Q: The target is the S1 motif domain of exoribonuclease 2 from Buchnera aphidicola subsp. Cinara cedri: KKKYQANIIDISKGGIKARLLKTGAYIFIPVTYIHKIRHELNLNSEKGIIYIKNKIYYKVSDIIIVSLLKINNGNKKIIATMI

The starting design is a nanobody of 126 residues: QVQLVESGGGLVQAGGSLRLSCAASGRTSSINFMGWYRQAPGKQRELVAAILGPPYTEYGDFVKGRFTISRGNAKNTVYLQMNSLSVEDTAVYYCAASRGDVDWVDFGDVSTYDYWGQGTQVTVSS

Structure prediction before any mutation:
């Protein structure tokens, strides 16, 4: 239940790529872990913006708060969820 | 160095409202997040609210729904709108700020914050 700080570096249709603030480790937040109601969520990868209910909610370079869920052994990818 | 100055405290009747302000000065570009703590006589300092950018805010368990933290456009000022005040809200309210360049953070841990204001008294009368 620890709260981690991360800087968003990329937004794609699959989710958010971010780096932990101090160590710089890459984390990924899948689209299903960004917001509970999928149809309210709009990811615009060209603008680096995520809209929720048509309002700008996350942008590339934002600092966000996440919980870490797991590390995928094959590619050492840390999966996280918005909290 | 950063200095924090609180304002907006005072005496208010139960059920009333107050709006606290905190202005930061100095090397304010280094501030990552800010918050409000309070301390009543004989009690430990406790988190009232913290803010890290507009989408993330956190409140102490006792505060849910009654208080709202917000941040000014320049990120040098934070506000605490306090509604439905009761006698139990009587305390000195402190503004706090953190450079917070860390992976893991506990917003309710006083050691998380690098800078503190001198505090502003809020007194709620019945």
């Amino acid at each position: 239940k620890k709260k981690y700080q991360a800087n968003i570096i990329d937004i794609s249709k699959g989710g958010i790529k971010a780096r932990l603030l101090k160590t710089g480790a890459y984390i990924f937040i899948p689209v299903t872990y960004i917001h509970k109601i999928r149809h309210e969520l709009n990811l615009n990868s060209e603008k680096g913006i995520i809209y929720i209910k048509n309002k700008i909610y996350y942008k590339v370079s934002d600092i966000i708060i996440v919980s870490l869920l797991k590390i995928n052994n094959g590619n050492k990818k840390i999966i996280a969820t918005m909290i | 160095q950063v200095q924090l100055v609180e304002s907006g405290g005072g005496l208010v009747q139960a059920g009333g409202s107050l709006r606290l302000s905190c202005a930061a000065s100095g090397r304010t570009s280094s501030i990552n997040f800010m918050g409000w703590y309070r301390q009543a006589p004989g009690k430990q300092r406790e988190l009232v609210a913290a803010i890290l950018g507009p989408p993330y805010t956190e409140y102490g368990d006792f505060v849910k729904g009654r208080f709202t933290i917000s941040r000014g456009n320049a990120k040098n000022t934070v506000y605490l709108q306090m509604n439905s005040l009761s006698v139990e809200d009587t305390a000195v309210y402190y503004c706090a700020a953190s450079r917070g360049d860390v992976d893991w953070v506990d917003f309710g841990d006083v050691s998380t914050y690098d800078y503190w204001g001198q505090g502003t008294q809020v007194t709620v009368s019945s």

How does it sit on the target?

A: All structures and outcomes here are computed, with no binder made or measured. Numbering runs sequentially along each chain, without an antibody scheme.

The binder's CDR3 lies along the target's N-terminal segment, where its Asp103 and Val105 pair backbone to backbone with target Gln5 and Lys3, respectively. CDR2 covers a hydrophobic patch of target Tyr57, Ile63, Ile65 and Ile83 and also reaches Lys3. CDR1 adds a hydrogen bond to target Gln5.

Q: The first step is F33V, in CDR1. What happens?

A: It is predicted to be severely damaging, so the starting design remains the current lead. Binder Phe33 only grazes target Gln5, yet with valine the nanobody cannot be placed reliably. That faint contact does not explain the loss; the ring may support the binder's own loops.

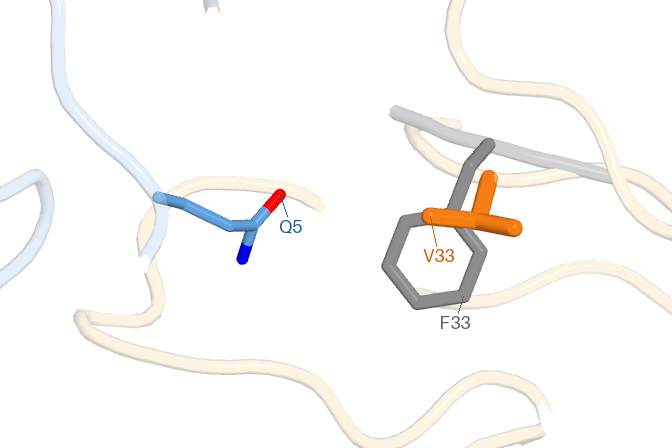
F33V is laid onto the earlier design's pose near target Gln5, with the old side chain gray, the new one orange and the target's residues blue. These views use one predicted model apiece and draw its polar contacts as dashes; the discussion ignores those that don't recur across predictions.

Q: What about G100T, in CDR3?

A: It comes out far behind in the prediction. Binder Gly100 hydrogen-bonds to target Gln5 through its backbone, and the threonine variant has no convincing bound arrangement. A branched side chain may crowd this spot or resist a backbone shape that glycine adopts easily.

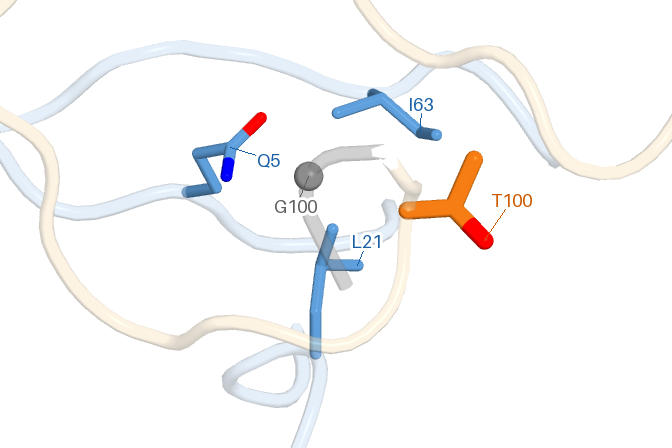
G100T is shown with target Gln5, Leu21 and Ile63.

Q: How does W104F fare, further along that loop?

A: It is a better predicted binder and becomes the current lead. Phenylalanine rests against target Lys2 and Tyr4, just as tryptophan does. The smaller ring may fit more comfortably, but the unchanged partners leave the reason open.

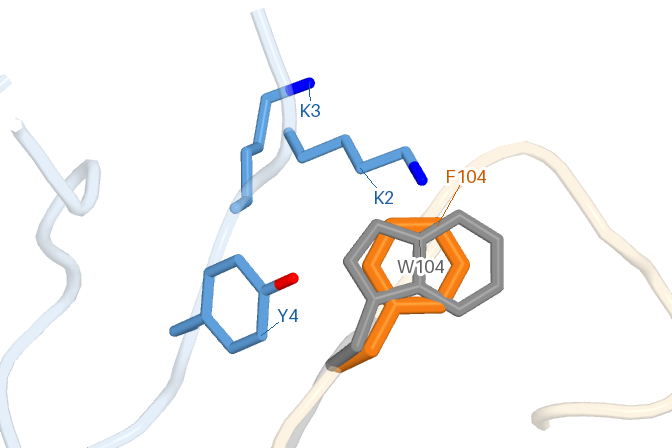
W104F appears beside target Lys2, Lys3 and Tyr4.

Q: With Phe104 in place, what does D101R do?

A: The modelled interaction gets stronger, and the mutation is carried forward. In CDR3, Asp101 only brushes target Leu21 and Lys22, whereas Arg101 lies against Leu21. Since a positive charge is an unlikely help near a lysine, the gain plausibly comes from arginine's long hydrocarbon stem reaching the leucine.

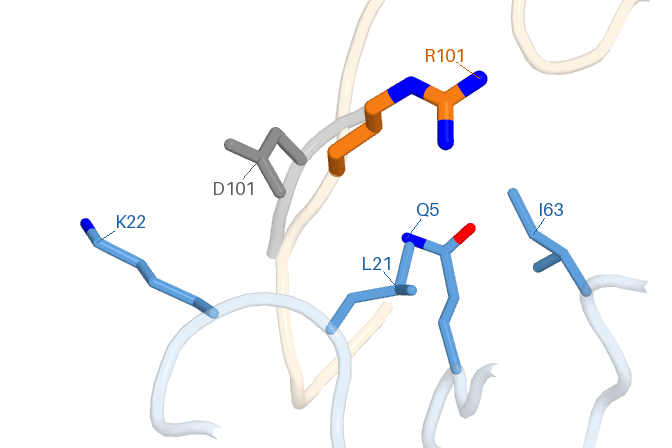
D101R is shown among target Gln5, Leu21, Lys22 and Ile63.

Q: And F33T, back in CDR1?

A: It scores below the current lead in the prediction and is dropped. Threonine, like phenylalanine, hardly meets target Gln5, but binder Arg101 loses its contact with target Leu21. Both small replacements at position 33 do harm, which suggests that the ring helps position CDR3.

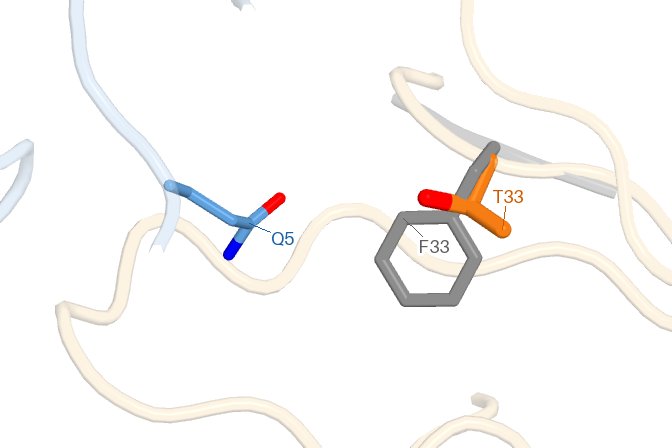
F33T is drawn next to target Gln5.

Q: What does the step E58W bring, in CDR2?

A: A much poorer predicted binder. Binder Glu58 sits against target Lys3 and forms a salt bridge with it, while the tryptophan variant yields no dependable model of the complex. Losing the charge pair is a likely cause, though the added bulk could also matter.

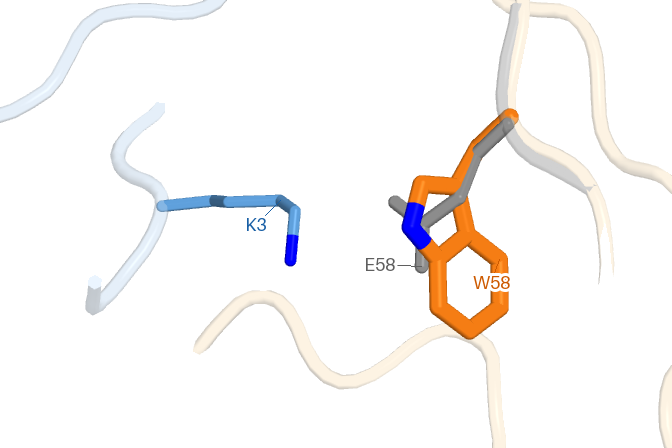
E58W is overlaid on the earlier design's pose beside target Lys3.

Q: How about D103F, in CDR3?

A: The modelled interaction gets far weaker. Besides pairing with the backbone of target Gln5, binder Asp103 nestles against target Tyr4, Leu20, Lys22 and Thr23. It hydrogen-bonds to the backbone of Leu21, Lys22 and Thr23, and to the Thr23 side chain. With phenylalanine, the binder's placement becomes uncertain. A small carboxylate suits a loop offering backbone amides and a hydroxyl, and a phenyl ring cannot replace those bonds.

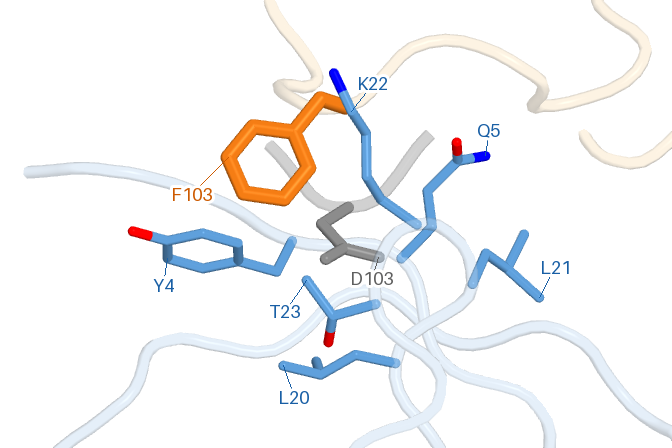
D103F is shown with target Tyr4, Gln5 and Leu20 through Thr23.

Q: Where does N32Y land?

A: Far below the current lead in the prediction. Asn32 in CDR1 hydrogen-bonds to target Gln5; tyrosine gives up that bond and leans on target Leu21 instead. The new contact apparently cannot make up for a short amide matched to the glutamine.

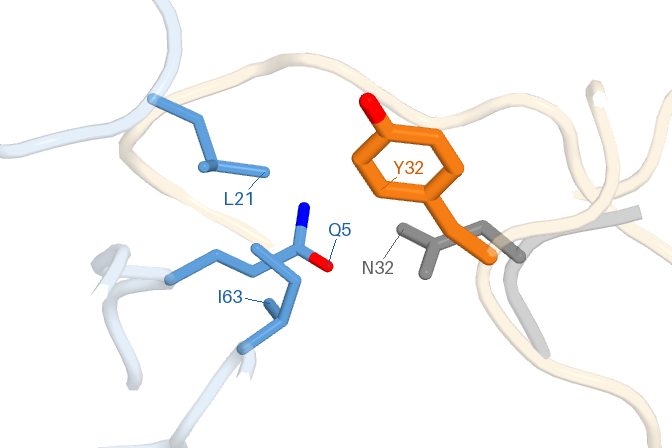
N32Y appears with target Gln5, Leu21 and Ile63.

Q: What is the effect of Y56F, in CDR2?

A: It is predicted to be highly damaging. Binder Tyr56 lies across target Lys3, Ile65 and Ile83, and with phenylalanine no trustworthy pose emerges. Only the hydroxyl is removed, so it seems to matter, but no hydrogen bond is identified for it and the contacts do not explain the result.

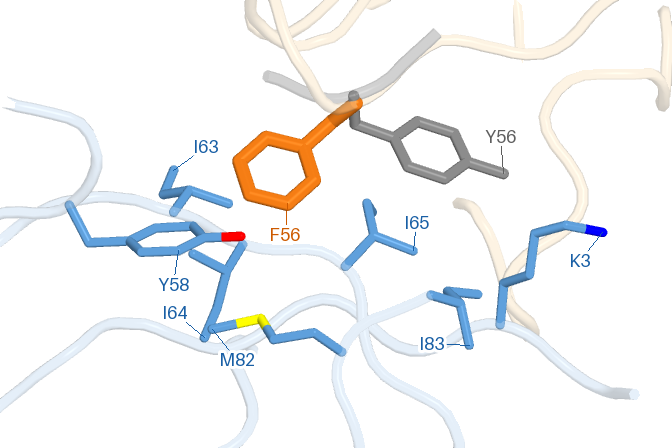
Y56F is laid onto the earlier design's pose among target residues including Lys3, Ile65 and Ile83.

Q: And the CDR3 mutation V102H?

A: It is predicted to be tolerated, scoring about level with the current lead, which keeps Val102. Either residue hydrogen-bonds to target Gln5 through its backbone, which may be why the side chain makes little difference. Binder Pro55 gains a contact with target Tyr58, without a clear benefit.

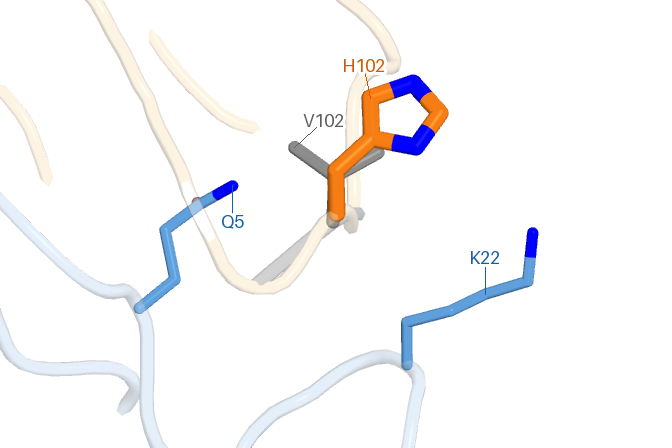
V102H is shown near target Gln5 and Lys22.

Q: What happens with Y56R?

A: It comes out far behind in the prediction. The tyrosine's contacts with target Lys3, Ile65 and Ile83 give way to an uncertain pose. Arginine would put a positive charge beside a lysine and two hydrophobic residues. Taken with Y56F, this suggests that the site favors the ring and hydroxyl together.

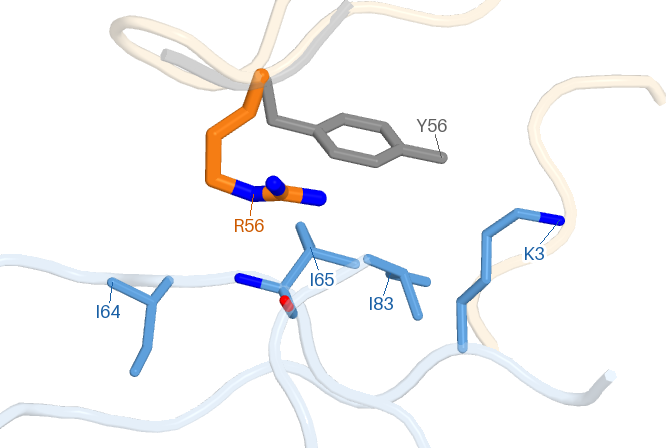
Y56R is overlaid on the earlier design's pose with target Lys3, Ile64, Ile65 and Ile83.

Q: The next step is V105D, in CDR3. How does it compare?

A: It is a far poorer predicted binder. Binder Val105 pairs with the backbone of target Lys3 and fits against Lys3 and Gln5, whereas the aspartate variant cannot be positioned with confidence. Despite the nearby lysine, aspartate may be costly to bury, and it is less suited than valine to an extended backbone.

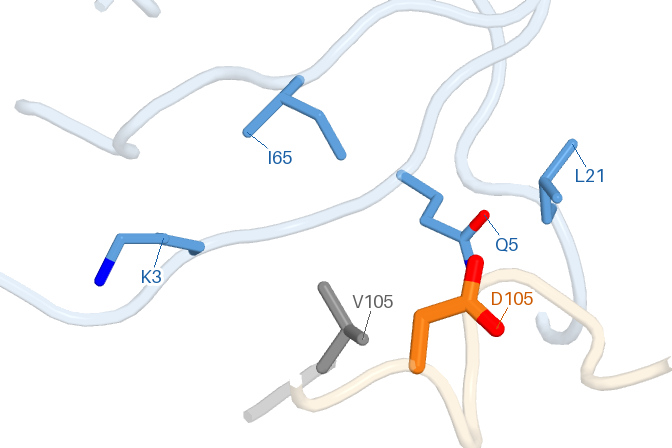
V105D is set on the earlier design's pose near target Lys3, Gln5, Leu21 and Ile65.

Q: And V105Y, at the same position?

A: The modelled interaction again gets much weaker. No reliable arrangement replaces valine's backbone pairing and its fit against target Lys3 and Gln5. Tyrosine is probably too large, so the two mutations point to a compact, nonpolar side chain here.

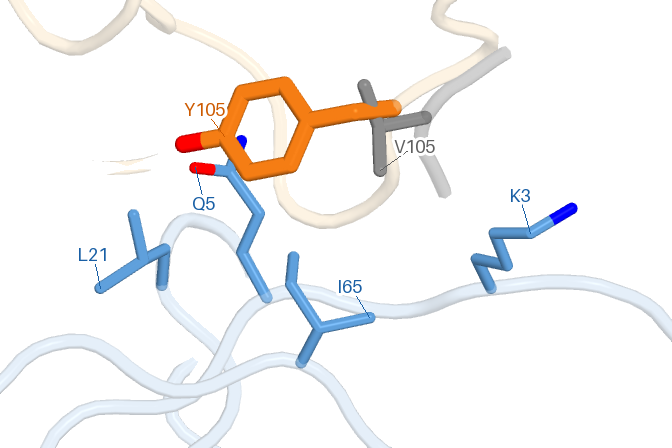
V105Y is placed on the earlier design's pose with target Lys3, Gln5, Leu21 and Ile65.

Q: What does F107H do?

A: It scores far below the current lead in the prediction. Phe107 in CDR3 presses against target Lys3 and Ile65, and with histidine the pose is in doubt. A smaller, more polar ring is presumably a poor match for the isoleucine and the lysine's hydrocarbon stem.

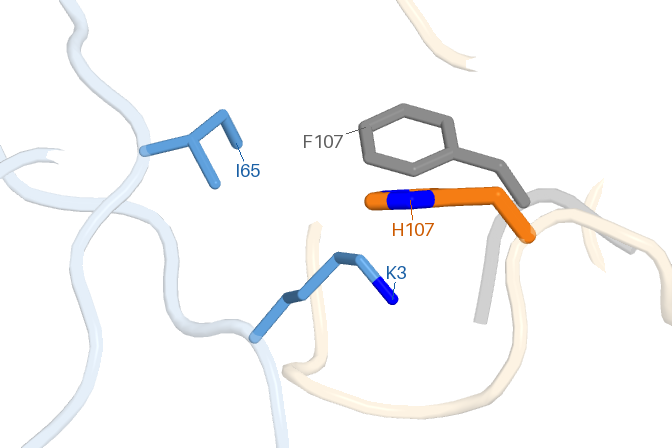
F107H is laid onto the earlier design's pose beside target Lys3 and Ile65.

Q: How does L52I turn out, in CDR2?

A: It comes out behind in the prediction, so leucine stays. Binder Leu52 touches target Ile63 and Ile65; isoleucine keeps Ile65 but trades Ile63 for Gln5. Moving the branch closer to the backbone seems to cover the hydrophobic patch less well.

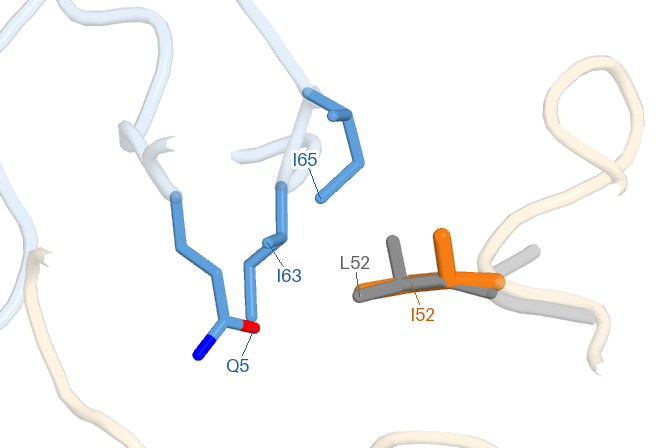
L52I is shown with target Gln5, Ile63 and Ile65.

Q: What about F104E, in CDR3?

A: It is predicted to be advantageous and becomes the current lead. Glutamate rests on target Lys2 and Tyr4, as both aromatic residues do. Its charge may suit the lysine-rich start of the target, although no salt bridge appears. Decreasing bulk would also fit the progression from tryptophan through phenylalanine to glutamate, but the contacts do not settle the cause.

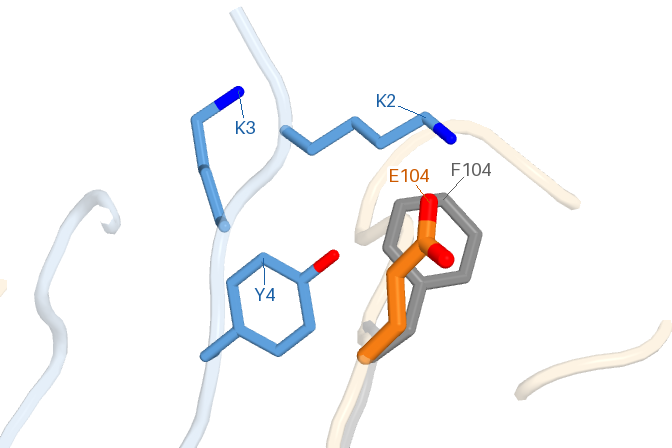
F104E appears beside target Lys2, Lys3 and Tyr4.

Q: Which design is best overall?

A: The one carrying D101R and W104E, the latter reached by way of phenylalanine. It is a far better predicted binder than the start, and its interface is modelled with confidence.

Its sequence is: QVQLVESGGGLVQAGGSLRLSCAASGRTSSINFMGWYRQAPGKQRELVAAILGPPYTEYGDFVKGRFTISRGNAKNTVYLQMNSLSVEDTAVYYCAASRGRVDEVDFGDVSTYDYWGQGTQVTVSS

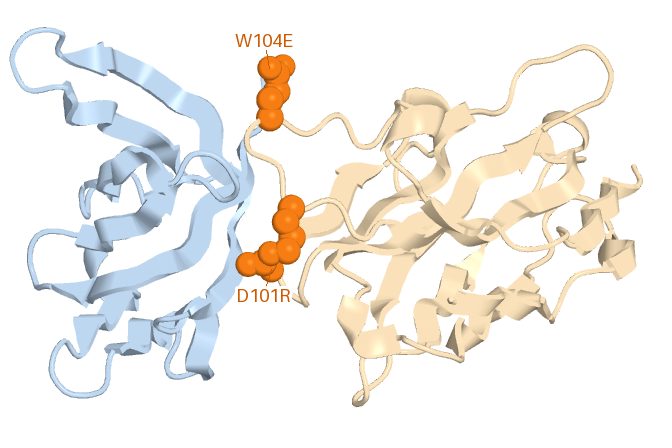
The whole final complex shows the target in pale blue and the binder in pale orange, with the changed side chains, Arg101 and Glu104, as orange spheres.

Q: What does this target want from a binder?

A: The predictions favor a CDR3 that pairs with the backbone of target Lys3 and Gln5, with a compact valine at binder position 105 and an aspartate at 103 to hydrogen-bond with the target loop from Leu21 to Thr23. Around target Gln5, they favor the binder's short, polar Asn32 and its Gly100. Target Lys3 and the neighboring isoleucines are best served by binder Leu52, Tyr56 with its hydroxyl, and Phe107, with Glu58 supplying the salt bridge.

The room for change lies in CDR3: arginine is preferred to aspartate at 101, glutamate to either ring at 104, and 102 accepts valine or histidine. The predictions argue against adding bulk at binder positions 32, 100 or 105, replacing the acids at 58 or 103 with aromatics, putting charge at 56 or 105, or shrinking Phe33. Even conservative swaps over the hydrophobic patch weaken the modelled interaction.